How does a small protein hold on to the edge of a β-strand? Such an edge offers backbone amides and carbonyls, but water can satisfy these too, so a binder must pair with them while also fitting the charged, polar and nonpolar side chains around them. The target here, a head decoration protein from Hyphomicrobiales, presents a strand of this kind flanked by loops. All structures and binding effects described below are computed predictions, with no experimental measurement behind them.

The target sequence: MTAADTPTAAIARLEGALARRGETVTIRRYTAATGTPRPKTDVAGIKAHVRAVRADELVGSITQNDSKVIMSPTGISALLPLRKGDKVLVADAEKNVEFASHIRVQDVLVRIELTVTG

The starting design, a 74-residue minibinder: EYRFRNGSRLFLRRVDGVTYLVVRAPDGWTFFVPLLRAGRGSRRLARRVARYVREHVREPLTADRLPRIVRRLQ

Predicted starting complex, target first:
């Protein structure tokens, strides 16, 4: 078995690409329904690739104005699994997670793809 | 654990093998910044970050500012 076929190698390749071309985002979860300001937990300093949703990814109410956010699981364990209702701050704009895809290789989480609106 | 005059606290937390630098604000905002180091290295880094914040940062820490400070001192 080669190192290129392992989950560790898949994570490393993703993280290398994110280091080169990714932008820094924050993952946010509000911890109460009310408050001024509402209590929340952030995981900051996450490198992610942010791009527009492609035409072949349009599902339900998702439009071309929505984004995909692709990241490594390595920095976000405190909030895993991510889900609808979580937020992503992209360039200080808070986006809503509508879908969260948790991608596994050999039963190990190696990539997270979020579809975000807002 | 380090405490600041504005009531914020800075400490380390380990979750699923990842060490985080955590800042908790008095208004219920909690920030996690993942670190590349663990053990004594992470404790030294936490001390350096706390010192830097006390000496150079007059505004509240933000989600984008804290990771930059960590990267600078790492």
């Amino acid at each position: 078995m080669t190192a290129a076929d392992t989950p560790t190698a898949a994570i490393a390749r993703l993280e290398g690409a994110l280091a080169r071309r990714g932008e820094t985002v924050t993952i946010r979860r509000y911890t109460a329904a009310t408050g001024t300001p509402r209590p929340k937990t952030d995981v900051a300093g996450i490198k992610a690739h942010v791009r527009a949703v492609r035409a072949d990814e349009l599902v339900g109410s998702i439009t071309q104005n929505d984004s995909k956010v692709i990241m490594s699981p390595t920095g976000i364990s405190a909030l895993l699994p991510l889900r609808k209702g979580d937020k992503v701050l992209v360039a200080d704009a808070e986006k809503n997670v509508e879908f969260a895809s948790h991608i596994r290789v050999q039963d190990v989480l190696v990539r997270i793809e979020l579809t975000v609106t807002g | 654990e380090y405490r600041f005059r504005n009531g914020s606290r800075l400490f380390l937390r380990r979750v699923d093998g990842v060490t985080y630098l955590v800042v908790r604000a008095p208004d219920g905002w909690t920030f996690f910044v993942p670190l590349l180091r663990a053990g004594r290295g992470s404790r030294r880094l936490a001390r350096r970050v706390a010192r830097y914040v006390r000496e150079h940062v007059r505004e509240p820490l933000t989600a984008d500012r804290l990771p930059r400070i960590v990267r600078r001192l790492q």

The binder lays its fourth strand alongside the target's, with G28, T30 and F32 making backbone hydrogen bonds along target K40, D42 and A44. From the third strand, binder Y20 bonds to the backbone of target G75, S77 and A78. Each variant is made from the best design so far, called the baseline, and is compared with it.

A63P ranks better and becomes the baseline. In this binder loop, alanine only grazes target T26, D42 and A44, whereas proline rests against D42. Proline also restricts its own backbone, so the gain may come from a stiffer loop as well as a closer fit.

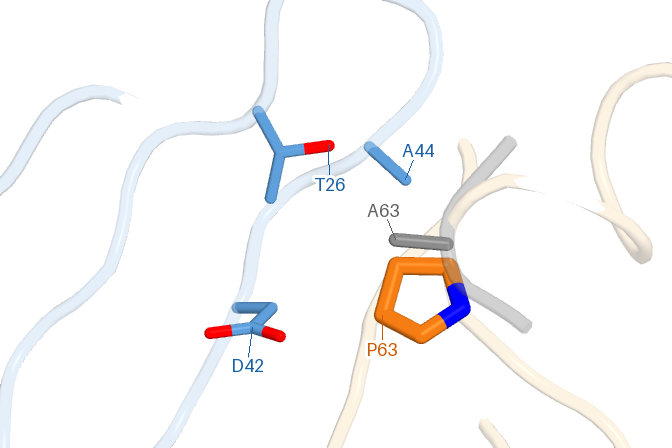
A63P beside target T26, D42 and A44, with the old side chain gray, the new one orange and target residues blue. Throughout, dashed lines are the polar contacts of just the one model drawn; the description keeps to bonds found in a majority of the models.

W29D weakens predicted binding and is dropped. The tryptophan, on the pairing strand, lies against target K40 and hydrogen-bonds to target D42. Aspartate gains a salt bridge to K40 and a bond to its backbone, but loses the bond to D42. Binder D27 also leaves target P37, and binder G28 stops pairing with K40. An exposed salt bridge apparently does not repay these losses.

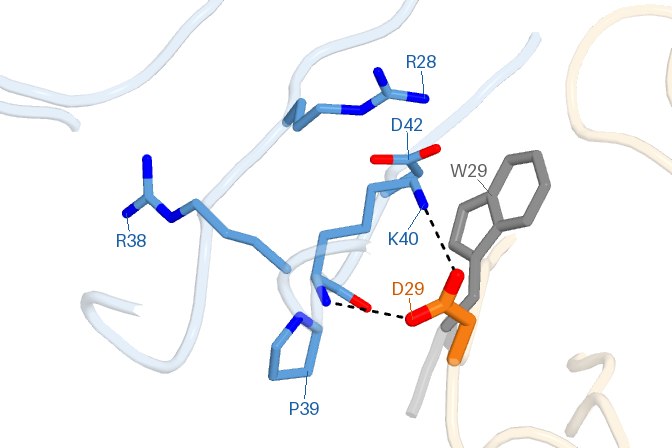
W29D with target R28, R38, P39, K40 and D42.

With V18A the ranking hardly moves, so valine stays. This third-strand residue skims target G75 and S77, and alanine skims only S77, which suggests there is little contact to lose.

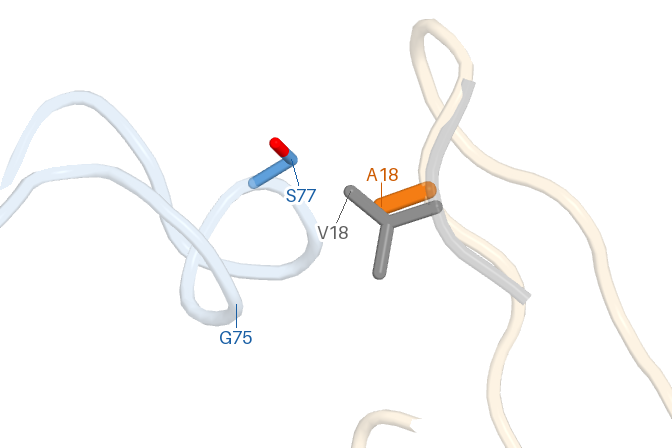
V18A near target G75 and S77.

D27I ranks far worse and is discarded. The aspartate sits in a binder loop against target P37, while the isoleucine variant cannot be placed on the target reliably. A branched, nonpolar residue may distort the turn into the pairing strand, but there are no new contacts to confirm this.

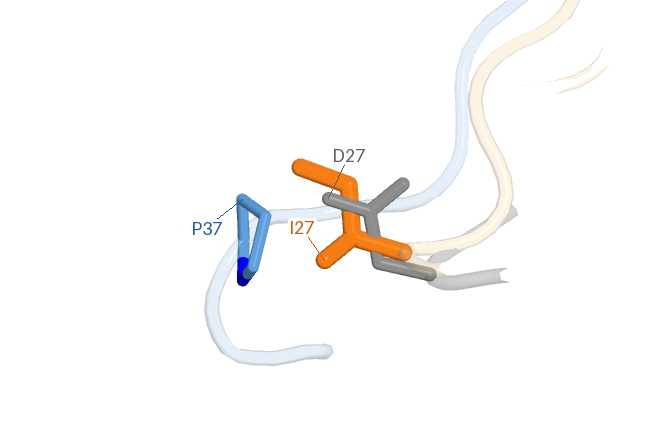
D27I laid onto the earlier design's pose, beside target P37.

Predicted binding is stronger with D16R, which joins the baseline. Both residues lean on target S77 from a binder loop, but arginine also hydrogen-bonds to the backbone of target S77 and L80. Nearby, binder V15 trades its packing against S77 for a backbone hydrogen bond to it and contact with target A78, and binder Y20 gains a bond to S77. The benefit could lie in these adjustments or in removing the negative charge.

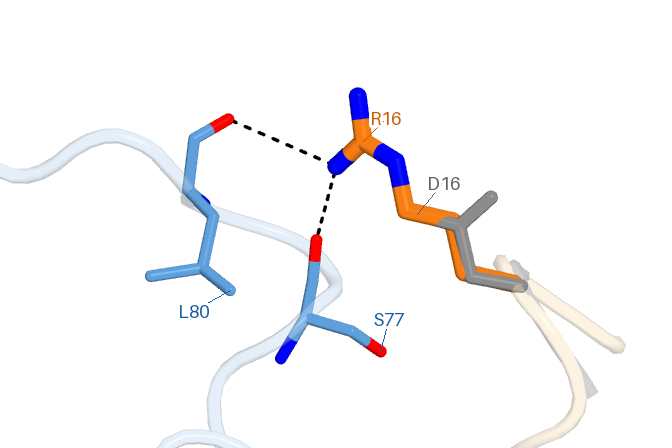
D16R with target S77 and L80.

G28A also ranks better and is carried forward. This loop position keeps its backbone bond to target K40, and the added methyl group meets target P39. Alanine probably helps by covering part of that nonpolar ring, and perhaps by limiting the freedom that glycine allows.

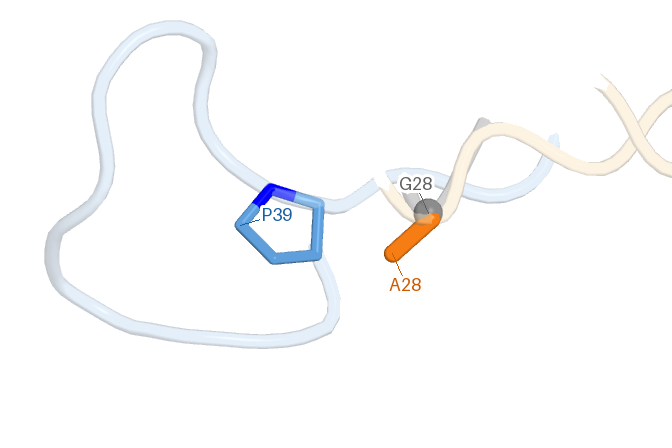
G28A next to target P39.

V33A makes predicted binding far weaker, and the baseline stands. Either side chain on this fourth-strand position only brushes target A44, and the one other change is that binder D64 no longer lies near the like-charged target D92. These contacts do not explain the drop; valine may instead support the binder's own fold.

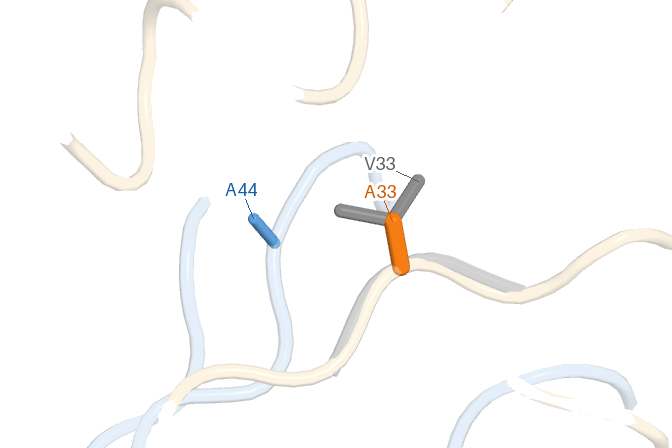
V33A next to target A44.

F32Y leaves predicted binding essentially unchanged and is not adopted. Like phenylalanine, tyrosine nestles against target T41, V43 and A78 while its backbone pairs with target D42 and A44. The shared ring seems to do the work, with the hydroxyl merely tolerated.

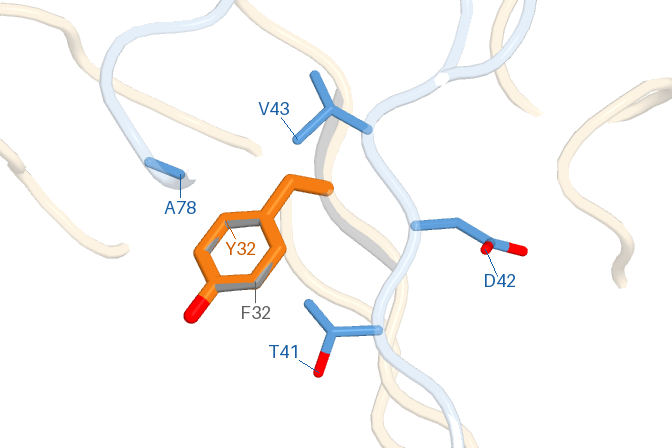
F32Y among target T41, D42, V43 and A78.

V18A, now made on the updated baseline, again ranks about the same and is left out. Both valine and alanine make only glancing contact with target T74 and S77, as suits a position at the rim of the interface.

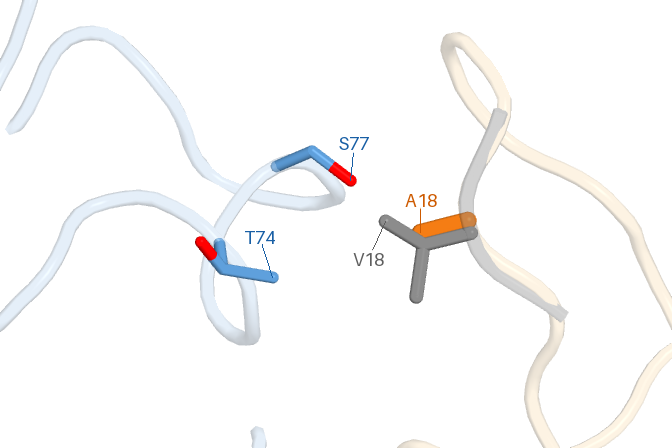
V18A near target T74 and S77.

R16Q ranks roughly level with the baseline, so arginine remains. Glutamine still lies against target S77 but lacks the bonds to the backbone of target S77 and L80. Those bonds therefore look dispensable, and the earlier gain may owe more to the departure of aspartate.

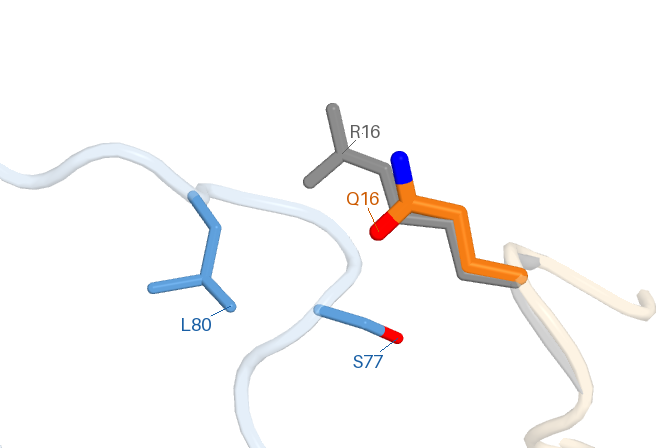
R16Q with target S77 and L80.

Predicted binding is far weaker for F32K, which is rejected. The ring that covers target T41, V43 and A78 is gone, and no dependable binding arrangement emerges. Lysine is probably a poor match because burying a charge on a largely nonpolar patch is costly.

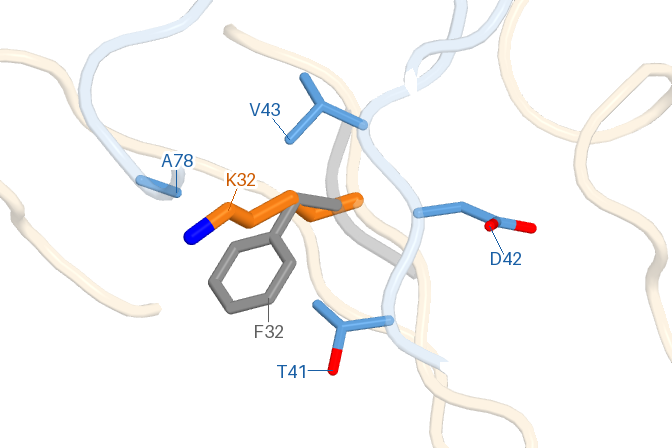
F32K laid onto the earlier design's pose, with target T41, D42, V43 and A78.

A28F makes no real difference to the ranking, and alanine is kept. Phenylalanine preserves both the contact with target P39 and the backbone bond to target K40. A methyl group appears to collect most of what this spot offers.

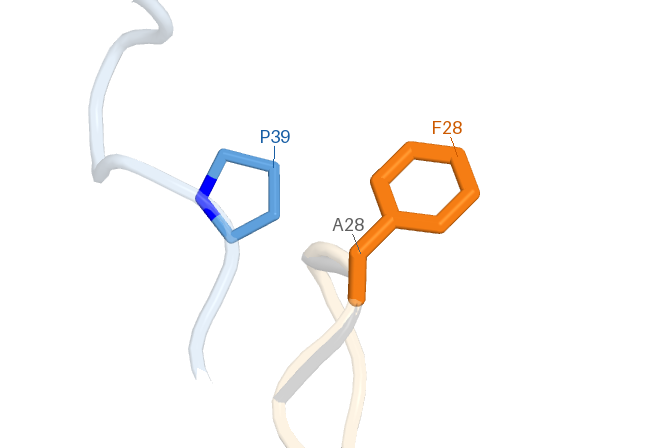
A28F next to target P39.

V33F ranks worse and is set aside. Where valine scarcely reaches target A44, phenylalanine presses on target G45, but neighbouring binder P34 loses its contact with target I46. The extra bulk may shift this end of the strand. Since alanine also fares poorly, the position seems sensitive to size in both directions.

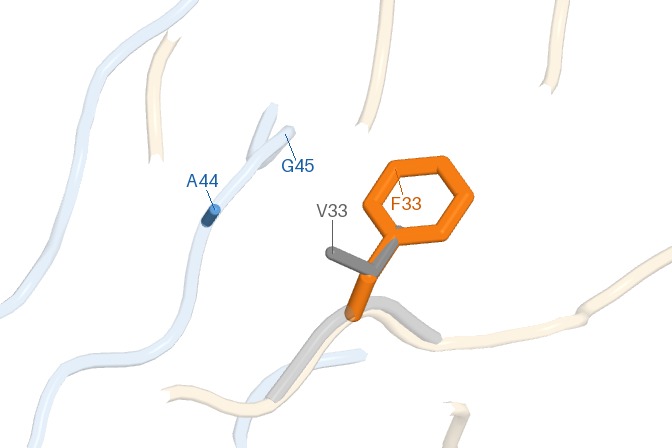
V33F beside target A44 and G45.

With W29N, predicted binding is far weaker, so tryptophan stays. Asparagine still touches target K40 and hydrogen-bonds to both its side chain and its backbone, yet the bond to target D42 disappears, as does the pairing of binder A28 with K40. As with aspartate, new polar contacts seem to come at the expense of the strand pairing.

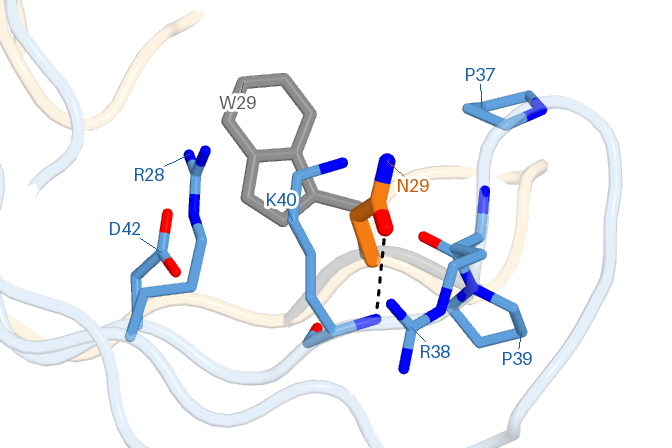
W29N with target R28, P37, R38, P39, K40 and D42.

F32Q ranks far worse and is not kept. Without the ring against target T41, V43 and A78, the binder again has no trustworthy placement. Glutamine is neutral, so charge alone cannot account for the failures here, and loss of the aromatic surface is the likelier common cause.

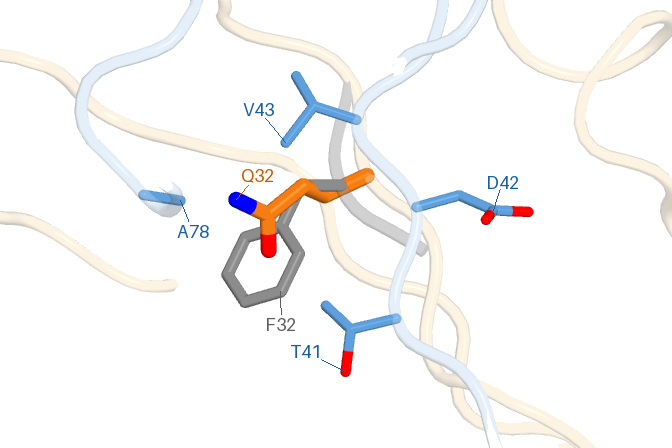
F32Q laid onto the earlier design's pose, with target T41, D42, V43 and A78.

W29Y gives weaker predicted binding, leaving the baseline as it is. Tyrosine keeps the contact with target K40 and a hydrogen bond to target D42. It also settles against D42, while binder P63 loses its own contact there. The smaller ring may fit this corner differently, so being aromatic does not appear sufficient.

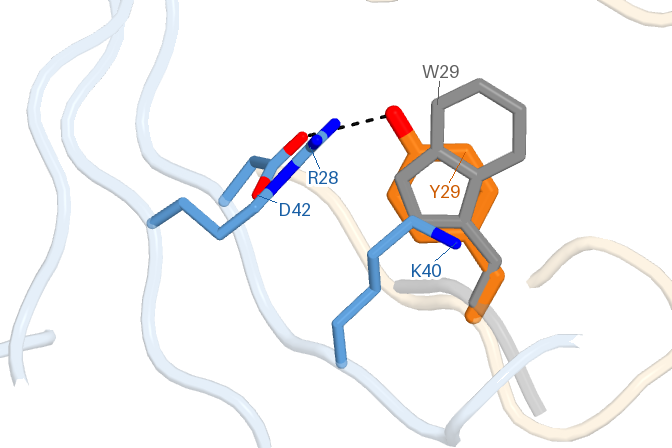
W29Y with target R28, K40 and D42.

The best design overall is D16R/G28A/A63P, which ranks far better than the start and has a confidently predicted interface.

Its sequence: EYRFRNGSRLFLRRVRGVTYLVVRAPDAWTFFVPLLRAGRGSRRLARRVARYVREHVREPLTPDRLPRIVRRLQ

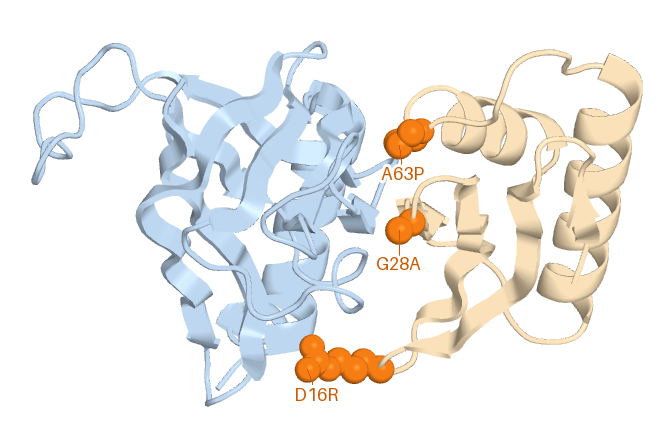
The whole final complex, with the target pale blue, the binder pale orange and the side chains of D16R/G28A/A63P as orange spheres.

For this target, the predictions favor a binder strand that pairs through positions 28, 30 and 32 with the backbone of target K40, D42 and A44. On that strand, position 32 needs an aromatic ring, phenylalanine or tyrosine, over target T41, V43 and A78. Position 29 does best with tryptophan, which spans target K40 and D42, and position 33 with the medium-sized valine. Binder Y20 and P34 add contacts with the target's loops, though no edit tests them.

In the binder's loops, the predictions favor proline at 63 against target D42, at least a methyl group at 28 to meet target P39, and arginine or glutamine in place of aspartate at 16, beside target S77. Position 18 accepts valine or alanine. The edits they advise against are lysine or glutamine at 32, small polar residues or even tyrosine at 29, alanine or phenylalanine at 33, and isoleucine for the aspartate at 27.